Mutating a nanobody against a DUF4286 domain-containing protein

The target was a DUF4286 domain-containing protein from the Bacteroidota/Chlorobiota group: MLLYEVNLTVDGETAPRYSSWLREHIREMLGLDGFEAAVWYTTSDDGDTAPAPDEPTGERAWTVQYQVRDRDALQAYFDEHADELQEAGPEHGHHVAADRRVLEQKRLFQG

The starting nanobody, numbered sequentially along its chain, was: QVQLQESGGGLVQPGGSLRLSCAASGTSGPIEFMGWYRQAPGKERELVASISSSGRAKYAESVEGRFTISRDNVKNTLYLQMNSLKPEDTAMYYCRDRVQGSWGQGTQVTVSS

Predicted complex (target, then binder):
Amino acid sequence: MLLYEVNLTVDGETAPRYSSWLREHIREMLGLDGFEAAVWYTTSDDGDTAPAPDEPTGERAWTVQYQVRDRDALQAYFDEHADELQEAGPEHGHHVAADRRVLEQKRLFQG
Amino acid sequence: QVQLQESGGGLVQPGGSLRLSCAASGTSGPIEFMGWYRQAPGKERELVASISSSGRAKYAESVEGRFTISRDNVKNTLYLQMNSLKPEDTAMYYCRDRVQGSWGQGTQVTVSS
């Protein structure tokens, strides 16, 4: 079980259009073999009301974590799909930065 | 940011061999998925071979049996051993960190008599 994590910094003016694309993109990713679930996180401020993700307030920090079955499934994604799927988005010329990593579970703790 | 530097390209006769290297820096550990790509004049860039940090390799059909991808996780270096080279292997060869999408600057391989 692997976690493929995409950390996005999105210009506030770009955020509404990019948010719409990202929702559709995530659903497309979940159609790939071995991509089993995804969670989309945003930052929030303790004690303050955070603006909606599509509200212009400067940069937005979003994280999408994909649960991927194994390394073979993730390798197939990078071999066959990643270039097309990543290039289809409005990242170029829209002030969106992405930082990506692959995580492997070290230990599970349950309450 | 990951930095990738290819080396080992050159001019070689058909049937010859070359070994490409790609040194990676600016990362805190082994890059999980890497690959070699090539772009011939007038063609789109294509995946030649890919390898995971566990060493599982895959190849394009056009190079299977002739090329071998390998990596050294300690040196964070990617290799491509190219044997039985053909004129159609002539291209600029690129190393890529497939997780971040980063590219090297490329190294030219020319196969000509």

All structures and changes in binding described here were predicted by computation, and none was checked by measurement.

The first variant, Ser53→Glu in CDR2, was predicted to destabilize the complex relative to the starting design. Ser53 had only grazed the target's Arg71. A glutamate might have paired with that arginine, but the variant could not be placed reliably on the target, so the cause remained unclear.

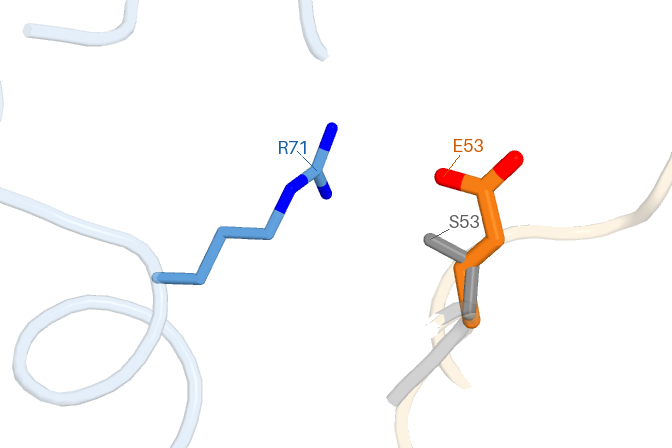
Ser53→Glu near the target's Arg71, with the old side chain in gray, the new one in orange and target residues in blue. Here and below, any dashes link polar atoms that lie close in one sampled model; some don't hold up in repeat predictions, and the text doesn't count them.

Phe33→Tyr/Lys58→Asp, in CDR1 and CDR2, was expected to reduce affinity. Phe33 had rested on the target's Leu74, Gln75, Phe78 and Val102, and Lys58 against its Gln75. No dependable binding mode emerged. A hydroxyl may have been unwelcome in that largely nonpolar patch, or the aspartate may have been repelled by nearby target acids.

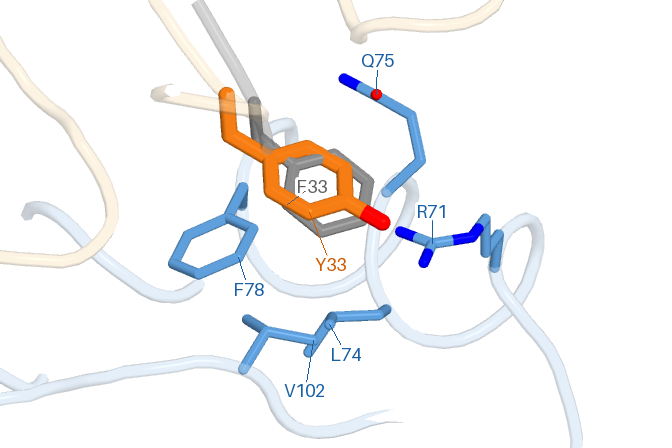
Phe33→Tyr beside the target's Arg71, Leu74, Gln75, Phe78 and Val102.

Glu32→Ile/Arg98→Gly, in CDR1 and CDR3, was predicted to destabilize the complex. Glu32 had formed a salt bridge with the target's Arg71. Arg98 had formed another with the target's Asp79, while lying against its Phe78 and hydrogen bonding to that residue's backbone. Neither replacement side chain could make such polar interactions, which may explain why the nanobody's position became uncertain.

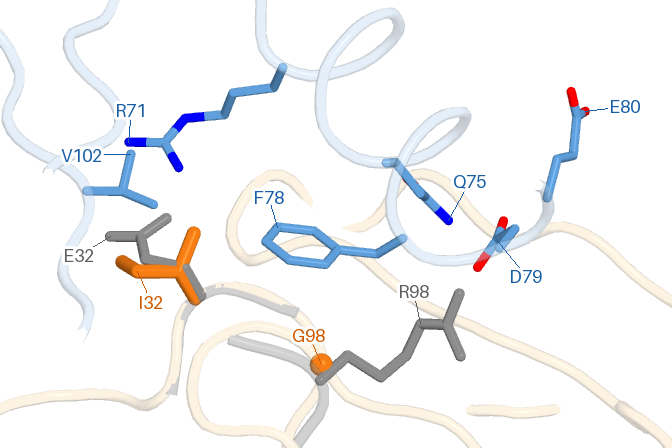
Arg98→Gly and Glu32→Ile with the target's Arg71, Phe78, Asp79 and Val102.

For Ser50→Asp/Arg98→Leu/Val99→Arg, spanning CDR2 and CDR3, the prediction was reduced affinity. Ser50 had hydrogen bonded to the target's Gln75 and Asp79, and Val99 had nestled between its Phe78 and strand residues Arg100, Arg101 and Val102. The variant had no trustworthy placement. It brought an acid toward an acid, removed the salt bridge at position 98 and put a charge at a hydrophobic contact, any of which could have hurt.

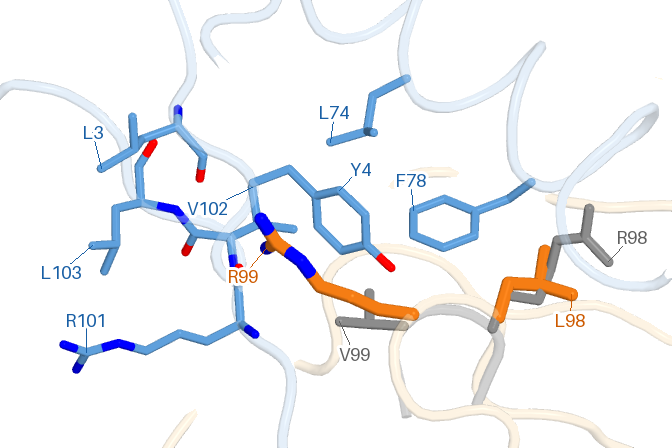
Val99→Arg and Arg98→Leu, laid onto the earlier design's pose, with the target's Tyr4, Phe78, Arg101 and Val102.

Phe33→Leu/Arg96→Ser/Gln100→Glu, in CDR1 and CDR3, was predicted to destabilize the complex. Arg96 had paired with the target's Asp83, and Gln100 had hydrogen bonded to the target's Asp99 and the backbone of its Arg100. Leucine offered less surface than phenylalanine, serine had no charge, and glutamate could repel that Asp99. Without a reliable model, these possibilities could not be separated. The starting design remained the best so far.

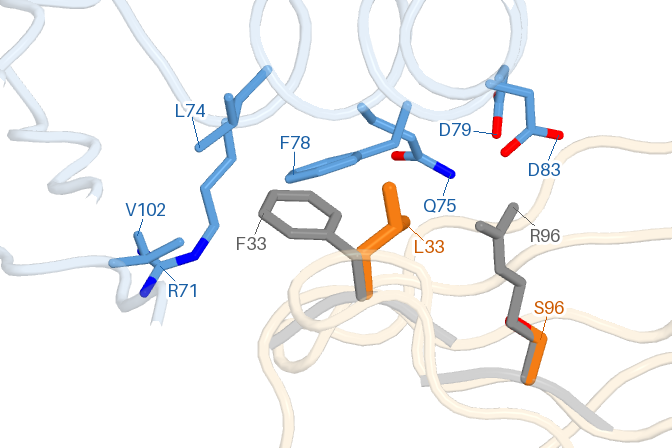
Phe33→Leu and Arg96→Ser, laid onto the earlier design's pose, with the target's Leu74, Phe78, Asp83 and Val102.

Arg98→Lys in CDR3 was expected to enhance affinity. Like arginine, the lysine lay against the target's Phe78 and Asp79, hydrogen bonded to the backbone of the first and formed a salt bridge with the second. Since the contacts were the same, they did not account for the gain. This variant became the best design so far.

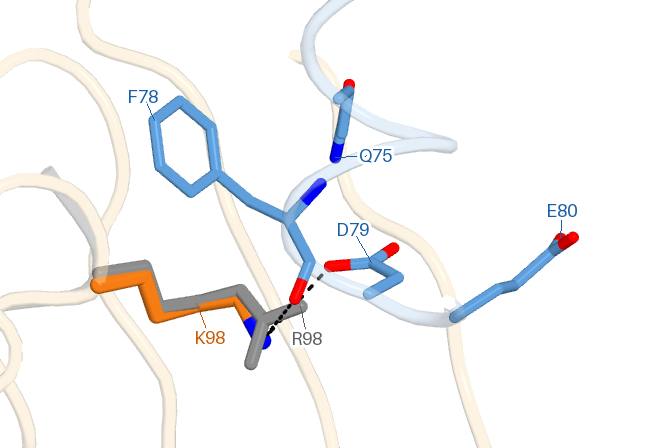
Arg98→Lys beside the target's Phe78 and Asp79.

Lys58→Thr in CDR2 was predicted to leave affinity essentially unchanged. The lysine had leaned on the target's Gln75, whereas the shorter threonine hydrogen bonded to its Asp79. One modest contact apparently made up for the other, suggesting that this position did not need a positive charge. Lys58 was retained.

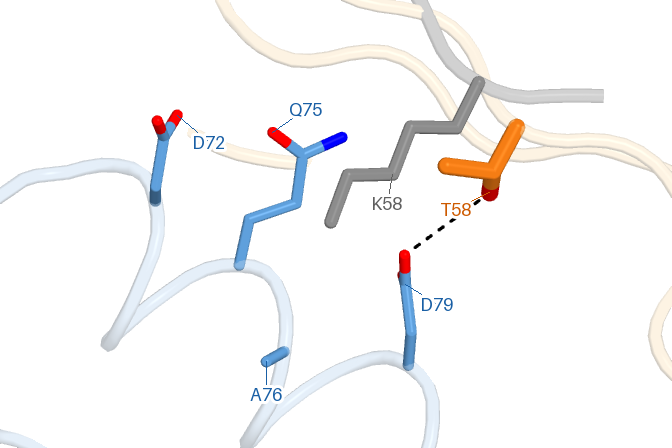
Lys58→Thr near the target's Asp72, Gln75, Ala76 and Asp79.

Lys98→Phe in CDR3 was predicted to destabilize the complex greatly. A phenyl ring could offer neither the lysine's hydrogen bond to the target's Phe78 backbone nor its pairing with Asp79, and no convincing binding mode was found. Despite its aromatic neighbor on the target, this site seemed poorly suited to a bulky, wholly nonpolar side chain.

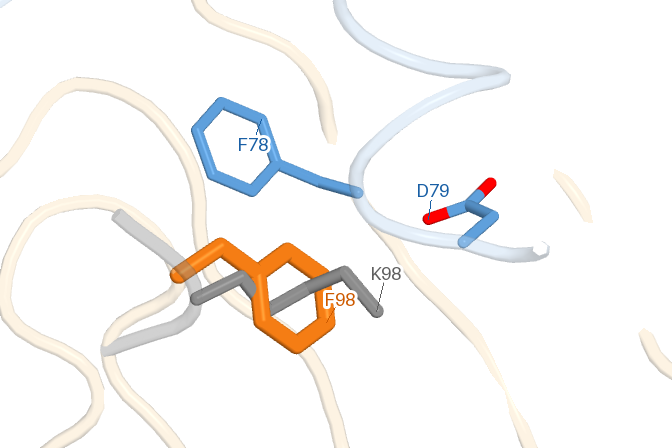
Lys98→Phe, laid onto the earlier design's pose, beside the target's Phe78 and Asp79.

The CDR2 variant Ser50→Tyr/Ile51→Val/Arg56→Asn was expected to reduce affinity sharply. Ser50 had hydrogen bonded to the target's Asp79, Ile51 had hardly reached its Gln75, and Arg56 had formed a salt bridge with its Asp72. The new complex could not be modelled with confidence. Crowding of the target helix by tyrosine was plausible, although the other mutations may have contributed.

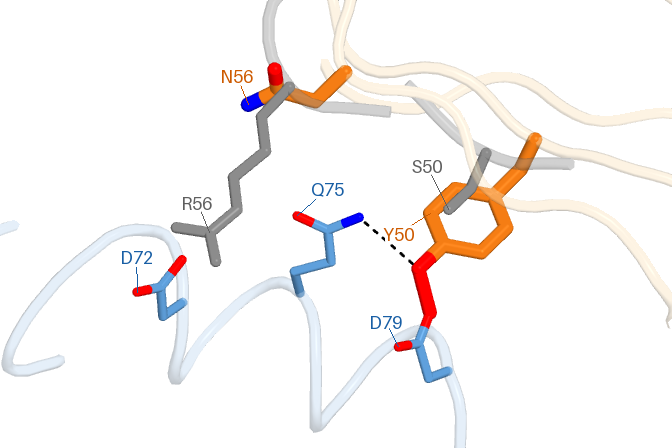
Ser50→Tyr and Arg56→Asn with the target's Asp72, Gln75 and Asp79.

A large destabilization of the complex was predicted for Lys58→Tyr/Lys98→Gly, in CDR2 and CDR3. Tyrosine put a ring where lysine had met the target's Gln75, and glycine left no side chain to engage its Phe78 and Asp79. The nanobody found no dependable position. Removing the side chain at 98 was a likely cause, but it was not tested alone.

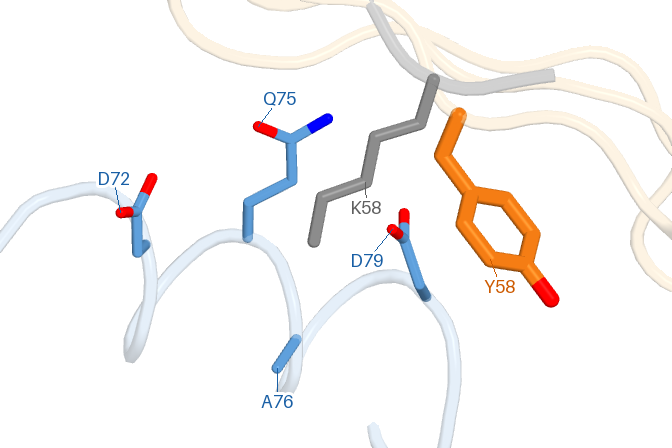
Lys58→Tyr near the target's Asp72, Gln75, Ala76 and Asp79.

Ser52→Asn/Arg56→Ser in CDR2 was predicted to stabilize the complex. Ser52 had only brushed the target, whereas the longer asparagine hydrogen bonded to its Gln75. Ser56 gave up the arginine's salt bridge with the target's Asp72 and made little contact, and the nanobody's Lys58 no longer leaned on Gln75. The new hydrogen bond may have outweighed these losses, since exposed salt bridges often contribute little. Both mutations were carried into the new best design so far.

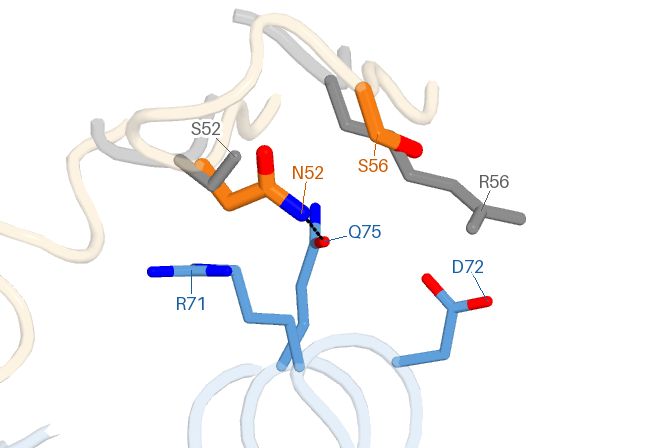
Arg56→Ser and Ser52→Asn with the target's Arg71, Asp72 and Gln75.

Asn52→Tyr/Ser53→Thr/Ser56→Lys, again in CDR2, was expected to reduce affinity greatly. It replaced the asparagine bonded to the target's Gln75 and enlarged two serines lying near its Arg71 and Asp72. The loop may have become too bulky to sit against the helix, though the lack of a reliable model left this uncertain.

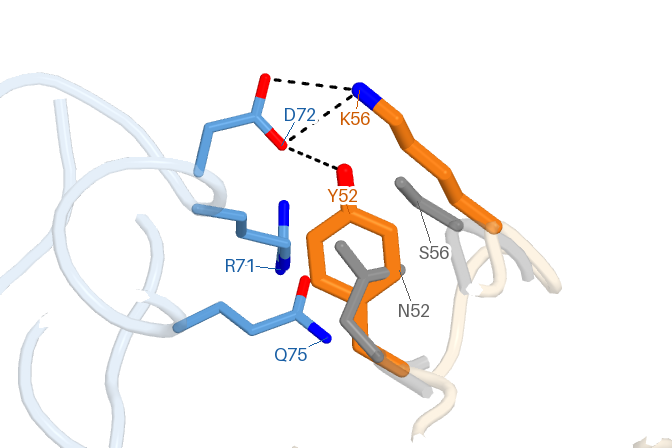
Asn52→Tyr and Ser56→Lys with the target's Arg71, Asp72 and Gln75.

Glu32→Trp in CDR1 was predicted to have little effect on the stability of the complex. The glutamate's salt bridge with the target's Arg71 gave way to tryptophan packing against its Leu2, Val102 and Glu104. The nanobody's Asn52 and Ser53 gained contacts with Arg71, while its Gln100 lost some of its hold on the target strand. Gains and losses appeared to balance, and Glu32 was kept.

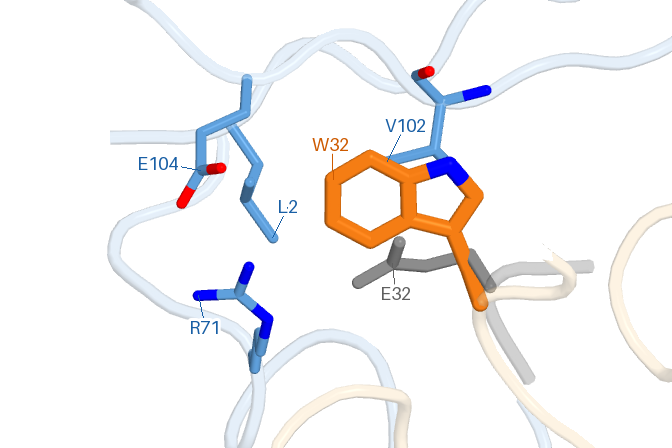
Glu32→Trp with the target's Leu2, Arg71, Val102 and Glu104.

Phe33→Gln/Lys58→Asp/Arg96→Lys, touching all three CDRs, was expected to reduce affinity. Gln33 hydrogen bonded to the target's Gln75 and still met its Phe78, but lacked the ring's contacts with Arg71, Leu74 and Val102. Asp58 made no lasting contact, and Lys96 preserved the salt bridge to the target's Asp83. The nanobody shifted, gaining bonds to the target's Asp83 and Gln86 while its Ser50 and framework Leu47 lost their grip. Poorer coverage of the hydrophobic patch was a reasonable, though unproven, explanation.

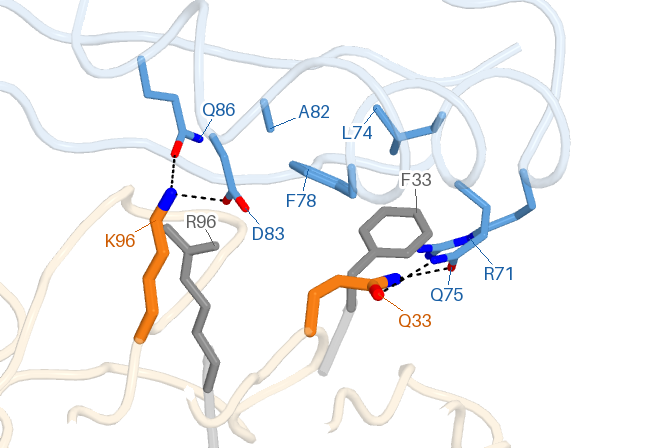
Phe33→Gln and Arg96→Lys with the target's Leu74, Gln75, Phe78 and Asp83.

Ser56→Phe in CDR2 was predicted to destabilize the complex severely. The serine had lightly touched the target's Asp72 and Gln75, but the ring found no steady partner. The nanobody's Tyr37 and Arg96 gained bonds to the target's Asp83 and Gln86, respectively, while Ser50 lost its bond to Gln75 and Lys98 its packing against Asp79. A large nonpolar group at this polar edge probably disturbed the fit nearby.

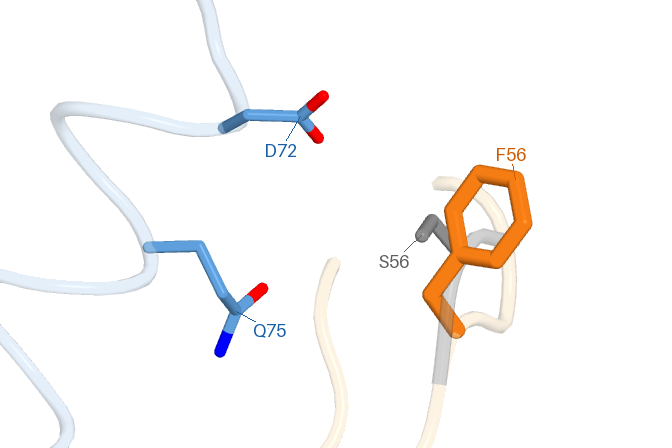
Ser56→Phe near the target's Asp72 and Gln75.

Lys98→His in CDR3 was expected to enhance affinity. Histidine stayed against the target's Phe78 but gave up the salt bridge with Asp79. Elsewhere, the nanobody's Asn52 settled against the target's Arg71 and Gln75, Ser53 hydrogen bonded to Arg71, and Glu32 left Val102. The salt bridge was evidently dispensable. Unlike phenylalanine, histidine has a small polar ring, which may have suited a site beside an acid and let CDR2 seat more closely. This variant became the best design so far.

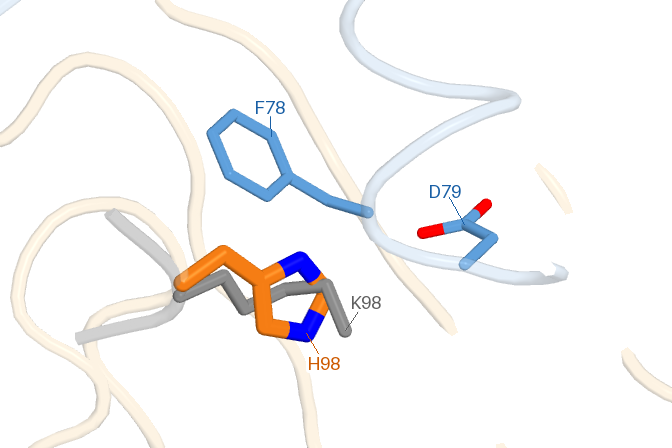
Lys98→His beside the target's Phe78 and Asp79.

For Asn52→Ser/Ser56→Lys/His98→Lys, in CDR2 and CDR3, a steep reduction in affinity was predicted. Lys56 and Lys98 formed salt bridges with the target's Asp72 and Asp79, respectively. However, Ser52 lacked the asparagine's hydrogen bond to the target's Gln75, Ser53 lost its bond to Arg71, and Phe33 ceded its contact with Val102 to Glu32. Added charge pairs apparently could not replace a close fit.

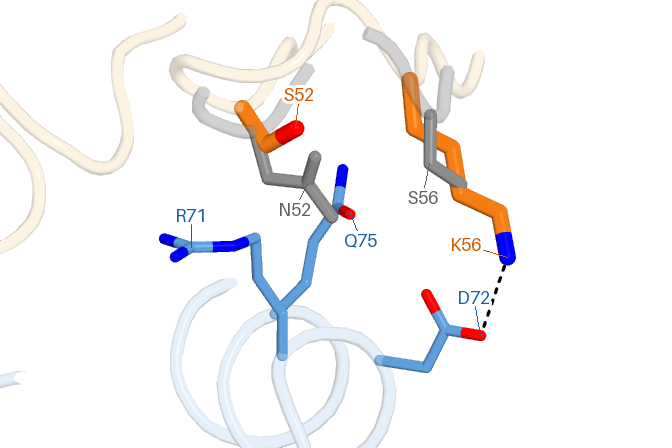
Ser56→Lys and Asn52→Ser with the target's Arg71, Asp72 and Gln75.

Glu32→Ile/Phe33→Leu/Asn52→Phe, in CDR1 and CDR2, was predicted to destabilize the complex greatly. The mutations removed the acid paired with the target's Arg71, shrank the side chain covering its hydrophobic patch and replaced the amide bonded to its Gln75. No credible placement remained. Given the tolerance of Glu32→Trp, the lost salt bridge alone was unlikely to be the cause.

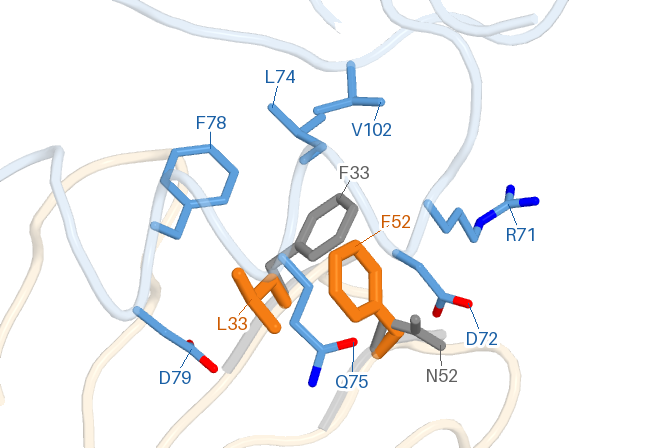
Phe33→Leu and Asn52→Phe, laid onto the earlier design's pose, with the target's Arg71, Leu74, Gln75 and Phe78.

Gly29→Phe/Phe33→Trp/Ser54→Glu, in CDR1 and CDR2, was predicted to stabilize the complex. Trp33 kept the phenylalanine's contacts and extended to the target's Leu2. Ser54 had barely reached the target's Arg71, but Glu54 formed a salt bridge with it, while Glu32 and Asn52 let go of that arginine. Ser53 gained a hydrogen bond to the target's Glu104, and Arg96 traded its salt bridge with Asp83 for packing there and a bond to Gln86. Phe29, like the glycine, made no steady contact. The larger ring and the new charge pair were plausible sources of the gain, but neither was tested alone. All three mutations were kept.

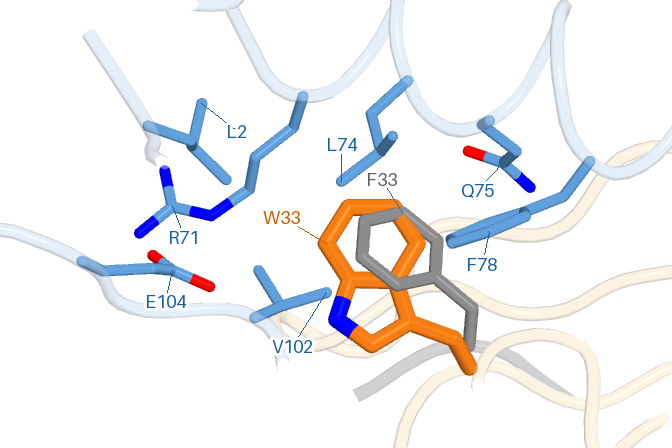
Phe33→Trp with the target's Leu2, Arg71, Leu74, Gln75, Phe78 and Val102.

This last variant was the best overall, with a confidently modelled interface and an expected affinity far above that of the start. It carried Gly29→Phe/Phe33→Trp/Ser52→Asn/Ser54→Glu/Arg56→Ser/Arg98→His, giving the sequence: QVQLQESGGGLVQPGGSLRLSCAASGTSFPIEWMGWYRQAPGKERELVASINSEGSAKYAESVEGRFTISRDNVKNTLYLQMNSLKPEDTAMYYCRDHVQGSWGQGTQVTVSS

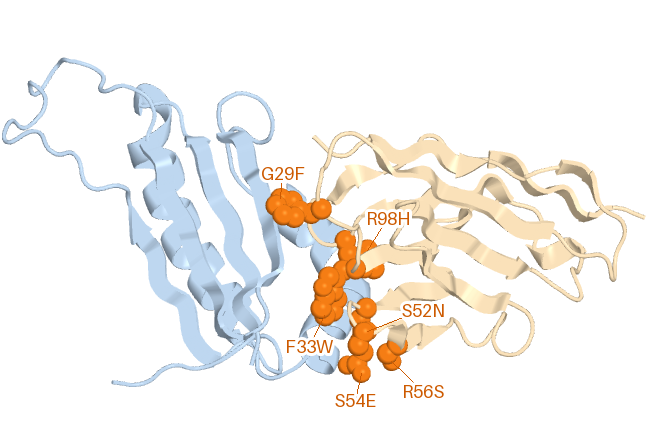
The whole final complex, with the target in pale blue, the nanobody in pale orange and side chains that differ from the start as orange spheres.

The predictions favored a binder that covered the hydrophobic patch between the target's helical and strand residues and surrounded it with well-fitted polar groups. A large aromatic side chain at nanobody position 33, tryptophan in the best design, covered the target's Leu2, Leu74, Phe78 and Val102. The nanobody's Val99 added packing on Phe78 and the strand, and its Gln100 hydrogen bonded to the target's Asp99 and Arg100. In CDR2, compact polar residues were favored at 50, 52, 53 and 56, bonding to the target's Arg71, Gln75, Asp79 and Glu104, with an acid at 54 facing Arg71. Histidine was preferred at 98, against the target's Phe78, and Arg96 met its Asp83 and Gln86. Positions 32 and 58 each tolerated a quite different side chain.

The clearest things to avoid, according to single mutations, were phenylalanine at 56 or 98 and glutamate at 53. Smaller side chains at 33, aromatic rings at 50 or 52 and glycine at 98 also accompanied predicted losses, though only in combination with other changes. Salt bridges to the target's Asp72 and Asp79 were not favored at the expense of close packing and hydrogen bonding around its Gln75 and Phe78.